The target is a TIGR03086 family protein from Microlunatus: MSSSHPDAVGGVCDAVAAVLLDPPPQALDSPTPCSGFDLRALVEHFVGTSGALARLGLDRPLDPDDPWGGGAGSAEGDWAALLRGNLADLARGWGRPEAWSGEAQVGGSRLPRAMLGEMALVEVAAHGWDVARALGRTLELPPPAAERVEQAVAATAVLGRQMGAYGPEMEVPADAPALDRALAQAGRDPRWSPAG

The starting antibody Fv, with each chain numbered sequentially: VH: EVQLVESGGGLVQPGGSLRLSCAASGFTILFSYVHWVRQSPGKGLEWVARIAVLMGATRYADSVKGRFTISADTSKNTAYLQMNSLRAEDTAIYYCSRNSKIFGHIRDYWGQGTLVTVSS VL: DIQMTQSPILLSASVGDRVTITCRASQDILYGLAWYQQRTNGSPRLLIYSAKLLASGVPSRFSGSRSGTDFTLTISSLQPEDIADYYCQQDLRFPYTFGAGTKVEIK

Here is the predicted structure of the unmutated complex.
């Protein structure tokens, strides 16, 4: 079960894309498990970041003026289609074994490709789960993909807490599924539900 | 734990220069957008400049364009505002603030500010 | 530039009162509106972002709303610690402009 990083990426992206089919029209005002985001704000963030991380996986340059942006206003259109397109690109880029080796030149910095791939996995899995719960749906990952996401969260935990993306680690039962353990480590409550 | 500390303010004559620093601790600025915002008694809050640190992309308010330069040094985890050709109307408290789009979009952290006085 | 017209400039109210501050954008800014609190001798503190989302650690008596280009900050029951200046800022398009501010005081 120690699948390579590229094998798990497709599984995560496919599972998240499935969550995004036919979202209800009124969903954008729904709360989400991502603290401080309603679905509108989450979608606009996720469109921007999924696009940027897909570009990095494809060795394509980021927008030099707004490298993580591009999501503003996206909730006003077919945001689910935008996200599915970004997920397809992300899976194509990070599904290549060579995308994980060595360093990428990003602006004036050389960054380990493995680090960027870990960020991409966490972004897709965590926000894919946030969207699923906001829509009243379940994100179901193949077990190897869920274990890989747990590894990615662990690999990015210091950076994620520094950036404010991860809340304090939450407690879960010792026998919790791998995705629940990953979410808890990223500061999310795996049992979160809309309050009303 | 997350902290931004501004420094480099002071008294300077019109036409002079100052360099402000915004030292970050508890997080890396590499994936951040760092802003300078100033506050003067007559004008309230005014956004001054922003840098998207990863790509080095900068934006400026028209009032400072051509005179001020925002930059960042990731090895020192510090952003800078180089202020040239200073004018009396640049007198203000200068704050740095940060947000990150990769893991969150919340602009949550501000420094305590550093005072710049431009006077004869 | 997008102008942010904030009103009132000064607001005096009693403890427990419902307080409303408004901010109008000169152009459509979607949900790109933040509200900041600044106490005397303090730095700005984010209260509301994306027009209506409550920042971490901010009391639930604060809320934000949007109607087109009109935005409202509401304090449902004013408390003594809410004495401060309040600013709106649009953050959709450069330059990121602020409203002129509202001073809130207890009478």
């Amino acid at each position: 079960m120690s699948s390579s990083h590229p094998d798990a990426v497709g599984g995560v992206c496919d599972a998240v894309a499935a969550v995004l089919l036919d979202p209800p029209p009124q969903a954008l005002d729904s709360p989400t498990p991502c603290s401080g985001f309603d679905l509108r704000a989450l979608v606009e963030h996720f469109v921007g970041t999924s696009g940027a991380l897909a570009r990095l996986g494809l060795d394509r340059p980021l927008d030099p003026d707004d490298p993580w942006g591009g999501g503003a206003g996206s909730a006003e259109g077919d945001w689910a289609a935008l996200l599915r397109g970004n997920l397809a690109d992300l899976a194509r880029g990070w599904g290549r074994p060579e995308a994980w080796s060595g360093e990428a030149q990003v602006g004036g910095s050389r960054l380990p490709r493995a680090m960027l791939g870990e960020m991409a996995l966490v972004e897709v899995a965590a926000h894919g789960w946030d969207v699923a719960r906001a829509l009243g749906r379940t994100l179901e990952l193949p077990p190897p993909a869920a274990e890989r996401v747990e590894q990615a969260v662990a690999a990015t935990a210091v950076l994620g807490r520094q950036m404010g993306a991860y809340g304090p680690e939450m407690e879960v039962p010792a026998d919790a599924p791998a995705l629940d353990r990953a979410l808890a480590q990223a500061g999310r409550d795996p049992r979160w539900s809309p309050a009303g | 734990e997350v902290q931004l500390v501004e420094s480099g303010g002071g008294l300077v004559q019109p036409g002079g220069s100052l360099r402000l620093s915004c030292a970050a601790s508890g997080f890396t600025i590499l994936f951040s957008y760092v802003h300078w915002v100033r506050q003067s008694p007559g004008k309230g809050l005014e956004w001054v400049a922003r840098i998207a640190v990863l790509m080095g992309a900068t934006r400026y308010a028209d009032s400072v364009k051509g005179r001020f330069t925002i930059s960042a040094d990731t090895s020192k985890n510090t952003a800078y505002l180089q202020m040239n050709s200073l004018r009396a109307e640049d007198t203000a408290i200068y704050y740095c603030s940060r947000n990150s789009k990769i893991f969150g979009h919340i602009r949550d952290y501000w420094g305590q500010g550093t005072l710049v006085t431009v006077s004869s | 530039d997008i102008q942010m017209t904030q009103s009132p400039i000064l607001l005096s109210a009693s403890v427990g009162d419902r307080v409303t501050i408004t901010c109008r954008a000169s152009q459509d800014i979607l949900y790109g509106l933040a509200w900041y609190q600044q106490r005397t001798n303090g730095s700005p503190r984010l209260l509301i972002y994306s027009a209506k989302l409550l920042a971490s650690g901010v009391p639930s008596r604060f809320s934000g709303s949007r109607s087109g280009t009109d935005f409202t900050l509401t304090i449902s029951s004013l408390q003594p610690e809410d004495i401060a200046d309040y600013y709106c800022q649009q953050d959709l398009r450069f330059p990121y402009t602020f409203g002129a501010g509202t001073k809130v005081e207890i009478k």

All structures and binding effects here come from computed models of the complex, not from measurements.

The first candidate combines VH F27->L, R98->K, I102->E and F103->N. On the target, F27 touches Q162, R98 grazes Q162 and M163, I102 rests on W68, and F103 meets M119, M163 and A165. These swaps make for a far worse predicted binder, so the start remains the baseline. E102 has no steady contact, and N103 makes a backbone hydrogen bond to target S35. Polar side chains probably suit the W68 and methionine surface poorly, though no swap is isolated.

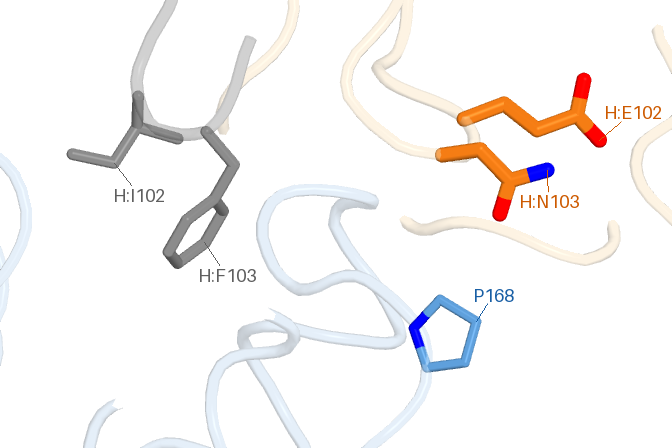
VH F103->N and I102->E with target P168; old side chains are gray, new ones orange and target residues blue. Each close-up shows one of several predicted models, with close polar atoms joined by dashes; the description keeps to bonds found in a majority of the models.

Next come VL G32->S, which replaces a residue without steady contact, and VL L92->K, which replaces one brushing target A72. Carrying both, the modelled complex appears more stable and becomes the baseline. Neither new residue holds a contact, leaving the gain unexplained.

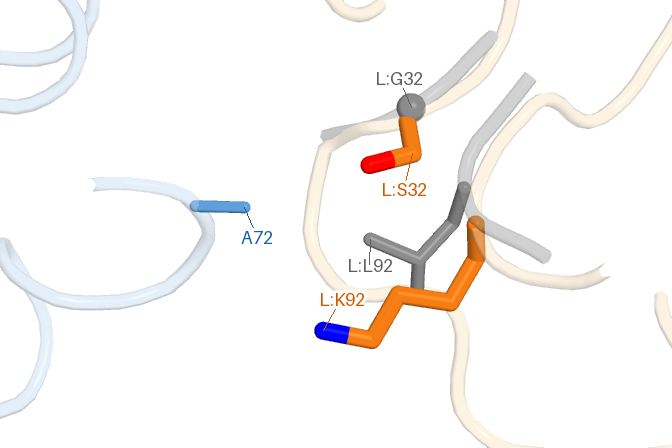
VL L92->K and G32->S with target A72.

VL L30->V and Y31->S shorten side chains lying against target E76 and R40, respectively. After these swaps, the binder is expected to lose affinity, and both are dropped. V30 only grazes E76 and S31 loses R40, so reduced packing is the likely cost.

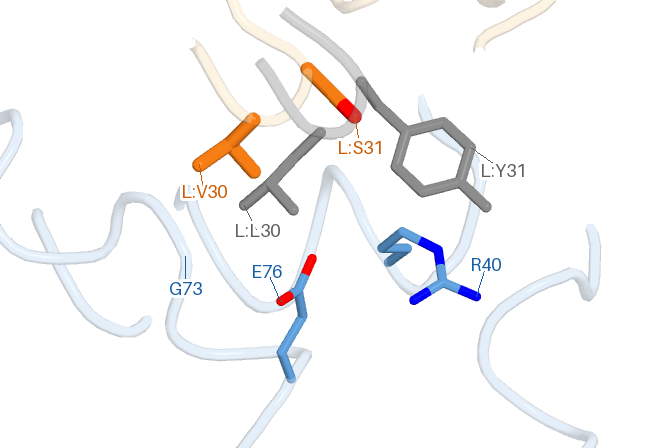
VL L30->V and Y31->S with target R40, G73 and E76.

Another candidate carries VH F27->V, Y33->P, M55->Y and A57->L. F27 touches target Q162, Y33 hydrogen-bonds to target D66 and the W68 backbone, M55 nestles among target L62, P64, P67, V106 and G107, and A57 skims target P64 and D65. The model suggests far lower affinity, and the baseline stays. The binder shifts, with Y55 reaching target W68 and L57 meeting P67, while V27 and P33 lose contact. Proline cannot replace the tyrosine's hydrogen bonds, which plausibly contributes.

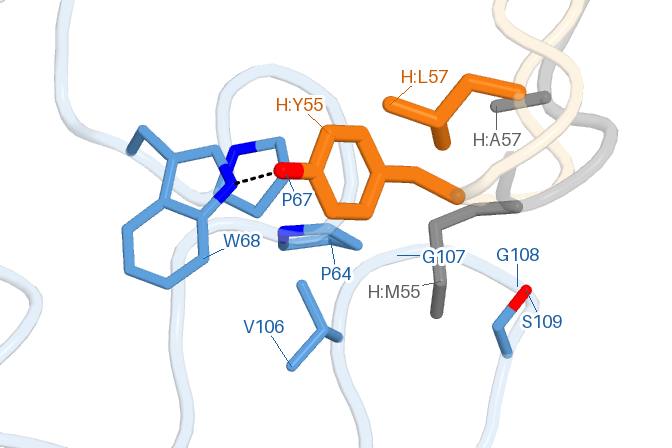
VH M55->Y and A57->L with target P64, P67, W68 and V106 to S109.

VH A57->P, beside target P64 and D65, is paired with VH F103->L, whose original ring covers target M163 to A165. In this variant, predicted recognition is far poorer, and neither swap is kept. P57 presses on target P64 and P67 while VH M55 loses P64 and VH Y33 loses P67; L103 makes only glancing contacts. Proline may disturb its neighbours, but the two effects cannot be separated.

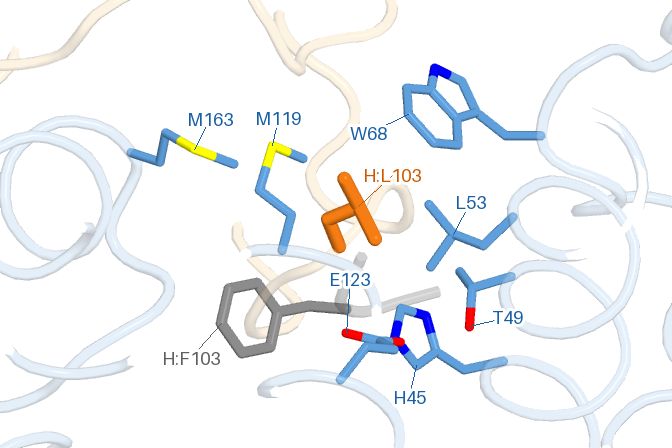
VH F103->L with target H45, W68, M119, E123 and M163.

VH A57->R alone lengthens the side chain that skims target P64 and D65. It makes for an essentially unchanged predicted binder and is not kept. Arginine forms a salt bridge to D65, perhaps adding little because VH R59 already pairs with that charge.

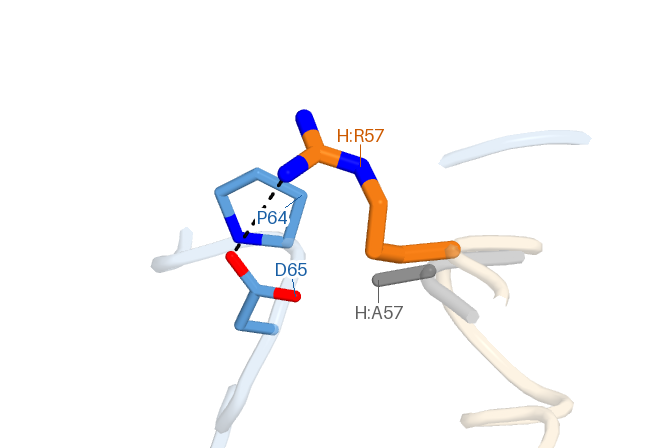
VH A57->R with target P64 and D65.

VH F27->V and F31->V remove one ring from target Q162 and another from target W68, M119, L159 and M163. With both, the computed complex appears less stable than the baseline, which stands. Both valines touch M163 and V31 retains W68, but the other contacts go. Valine is probably too short to cover this surface.

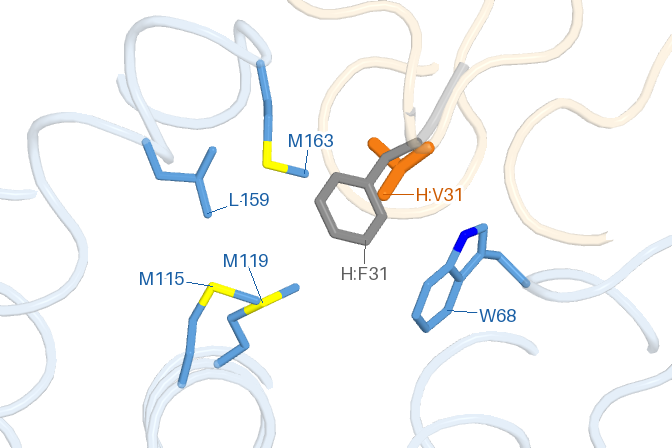
VH F31->V with target W68, M115, M119, L159 and M163.

The next candidate joins VH F103->L, H105->G and D108->Y with VL S32->D. F103 covers target M163 to A165, H105 grazes target D66, and the others lack steady contacts. After these swaps, expected affinity is about level, and the baseline stays. L103 keeps M163, D32 approaches the like-charged target E44, and VH K101 loses its salt bridge to D66. These apparent costs are either small or offset.

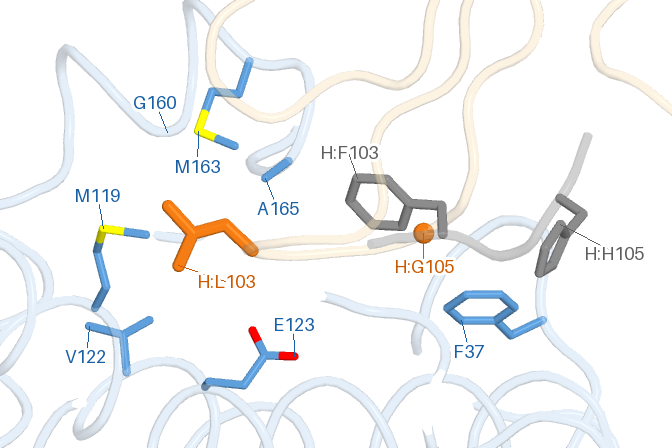
VH F103->L and H105->G with target F37, M119, M163 and A165.

VH H105->P alone replaces the histidine grazing target D66. The model suggests higher affinity, and this becomes the baseline. Proline lies against target C34, G36 and F37, while VH I102 gains target M119 and VH F103 gains target L159. Its compact ring probably fits the target loop and may steady CDR-H3.

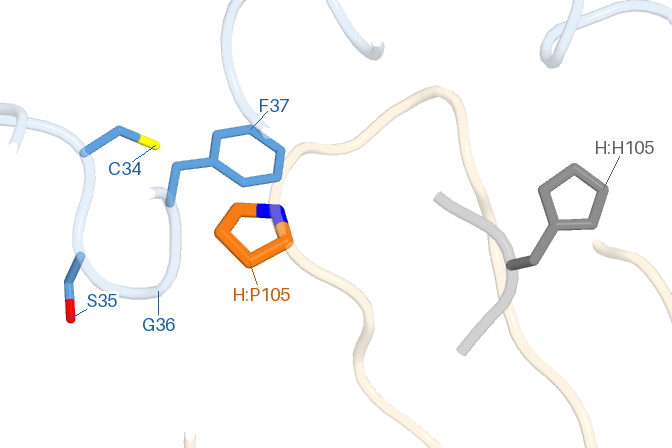
VH H105->P with target C34, S35, G36 and F37.

VH S100->I replaces a serine in light contact with target M163. In this variant, predicted recognition is about the same, so the baseline holds. Isoleucine packs against the methionine, a reasonable hydrophobic match, but neighbouring residues trade contacts, which may cancel any benefit.

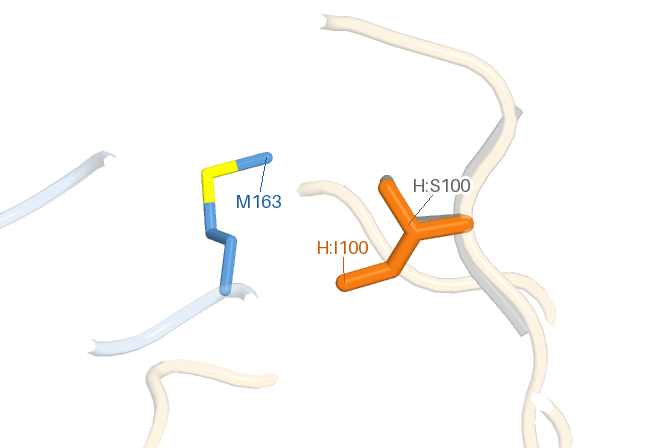
VH S100->I with target M163.

VH G26->S and R50->Y come with VL Y49->W and L53->K. G26 brushes target Q162, R50 and Y49 hydrogen-bond to the target backbone at D65 and G36, and VL L53 touches target D38. Together they make for a far worse predicted binder and are discarded. Y50 keeps its hydrogen bond but carries no charge, W49 exchanges its bond for packing, and K53 touches target F37 and D38. The lost charge near D65 or the lost G36 bond could be responsible.

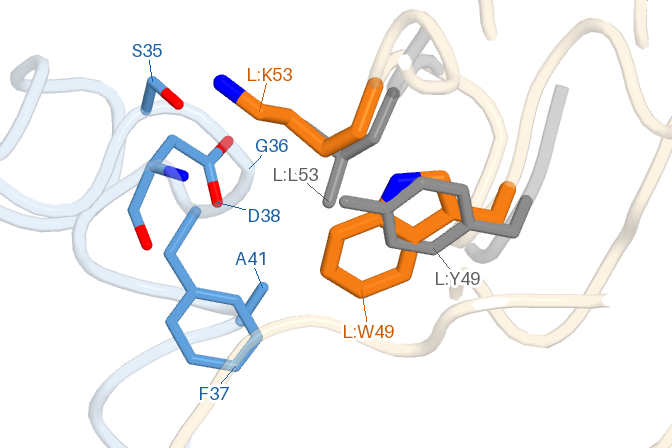
VL L53->K and Y49->W with target S35 to D38 and A41.

VL L30->G and K52->T replace a leucine grazing target G73 and a lysine salt-bridged to target D29. Carrying both, the modelled complex appears about as stable as the baseline, which is retained. G30 has no steady contact and T52 only skims target D38, suggesting the salt bridge is dispensable.

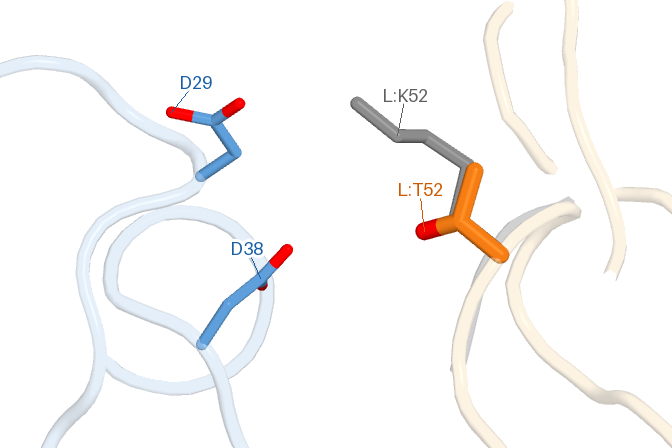
VL K52->T with target D29 and D38.

VL L30->G, beside target G73, is next paired with VH D108->G, at a position without steady contact. Afterwards, predicted affinity is on a par with the baseline, and neither is adopted. Neither glycine engages the target; VH I106 gains target M163 as VH P105 loses target C34, possibly an even trade.

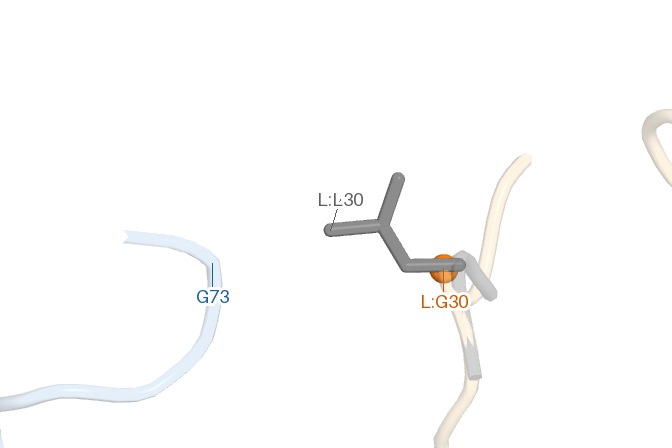
VL L30->G with target G73.

VH R59->M and I102->Q replace the arginine paired with target D65 and the isoleucine on target W68 and M119. The model puts affinity far lower, and the baseline stands. M59 touches D65 without a salt bridge, Q102 keeps W68 but loses M119, and VH K101 loses its bridge to target D66. Weaker charge pairing and reduced hydrophobic contact may both contribute.

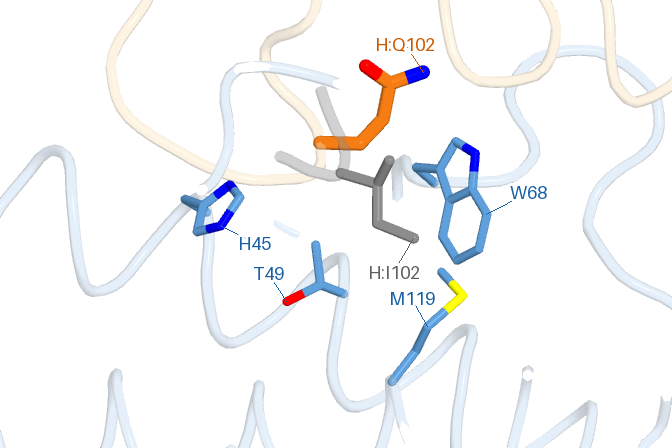
VH I102->Q with target H45, T49, W68 and M119.

VH I106->T changes a residue without steady contact, alongside VL L30->G near target G73. In this variant, computed recognition is intact but no better, so the baseline stays. Neither new residue engages the target, which likely explains the tolerance.

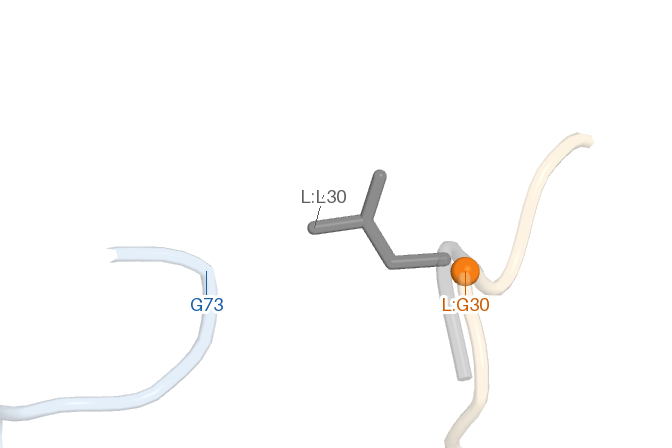
VL L30->G with target G73.

VH G26->E, F31->V and I102->W are combined with VL Y31->S. G26 grazes target Q162, VH F31 and I102 share target W68 and M119, and VL Y31 packs against and hydrogen-bonds to target R40. The set makes for a far worse predicted binder and is dropped. W102 keeps both partners, but V31 loses M119, S31 loses R40, and VH Y33 loses W68. Both position 31 swaps appear in earlier weakened candidates, so tryptophan need not be the cause.

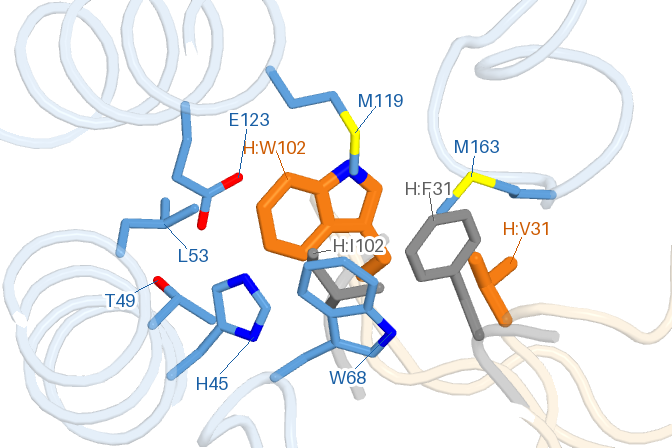
VH I102->W and F31->V with target H45, W68, M119 and M163.

VH S100->I, I106->T and D108->G are combined with VL K52->T. S100 brushes target M163, K52 pairs with target D29, and the others lack steady contacts. Carrying these swaps, the modelled complex appears more stable, and all are kept. I100 packs against M163, VH F103 takes over target M119 from VH I102, and VL Y49 regains packing on target G36. Each swap appears earlier in a neutral candidate, so small effects may be adding up.

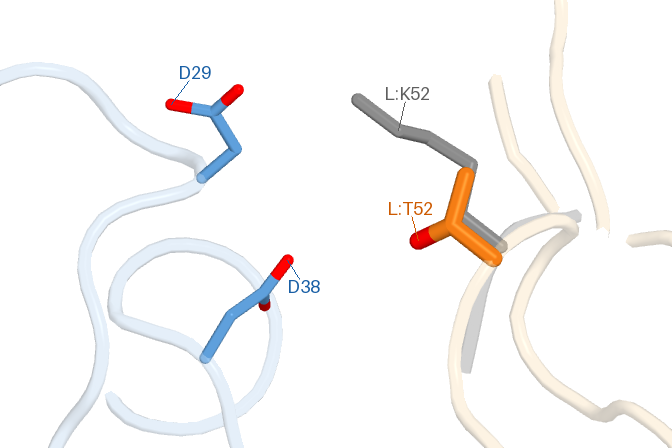
VL K52->T with target D29 and D38.

The best design, predicted to bind far better than the start, carries VH S100->I, H105->P, I106->T and D108->G with VL G32->S, K52->T and L92->K: VH: EVQLVESGGGLVQPGGSLRLSCAASGFTILFSYVHWVRQSPGKGLEWVARIAVLMGATRYADSVKGRFTISADTSKNTAYLQMNSLRAEDTAIYYCSRNIKIFGPTRGYWGQGTLVTVSS VL: DIQMTQSPILLSASVGDRVTITCRASQDILYSLAWYQQRTNGSPRLLIYSATLLASGVPSRFSGSRSGTDFTLTISSLQPEDIADYYCQQDKRFPYTFGAGTKVEIK

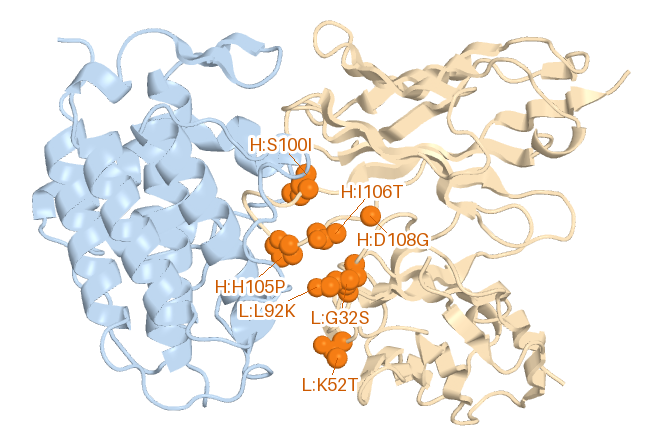
The final complex, with the target pale blue, the binder pale orange and side chains that differ from the start as orange spheres.

The predictions favor hydrophobic coverage of target W68, M119, L159 and M163, supplied by aromatic VH F31 and F103 and aliphatic VH I100 and I102. Along target L62 to W68, they favor VH Y33 for hydrogen bonds, VH M55 for packing, and positive VH R50 and R59 facing D65. Proline at VH 105, against target G36 and F37, is the only gain traced to a single swap. VL Y31 and Y49 add tyrosine packing and hydrogen bonds at target R40 and G36.

Mostly on the evidence of combined swaps, the predictions disfavor polar residues at VH 102, small ones at either position 31, proline at VH 33 or 57, and removing the positive charges that face target D65.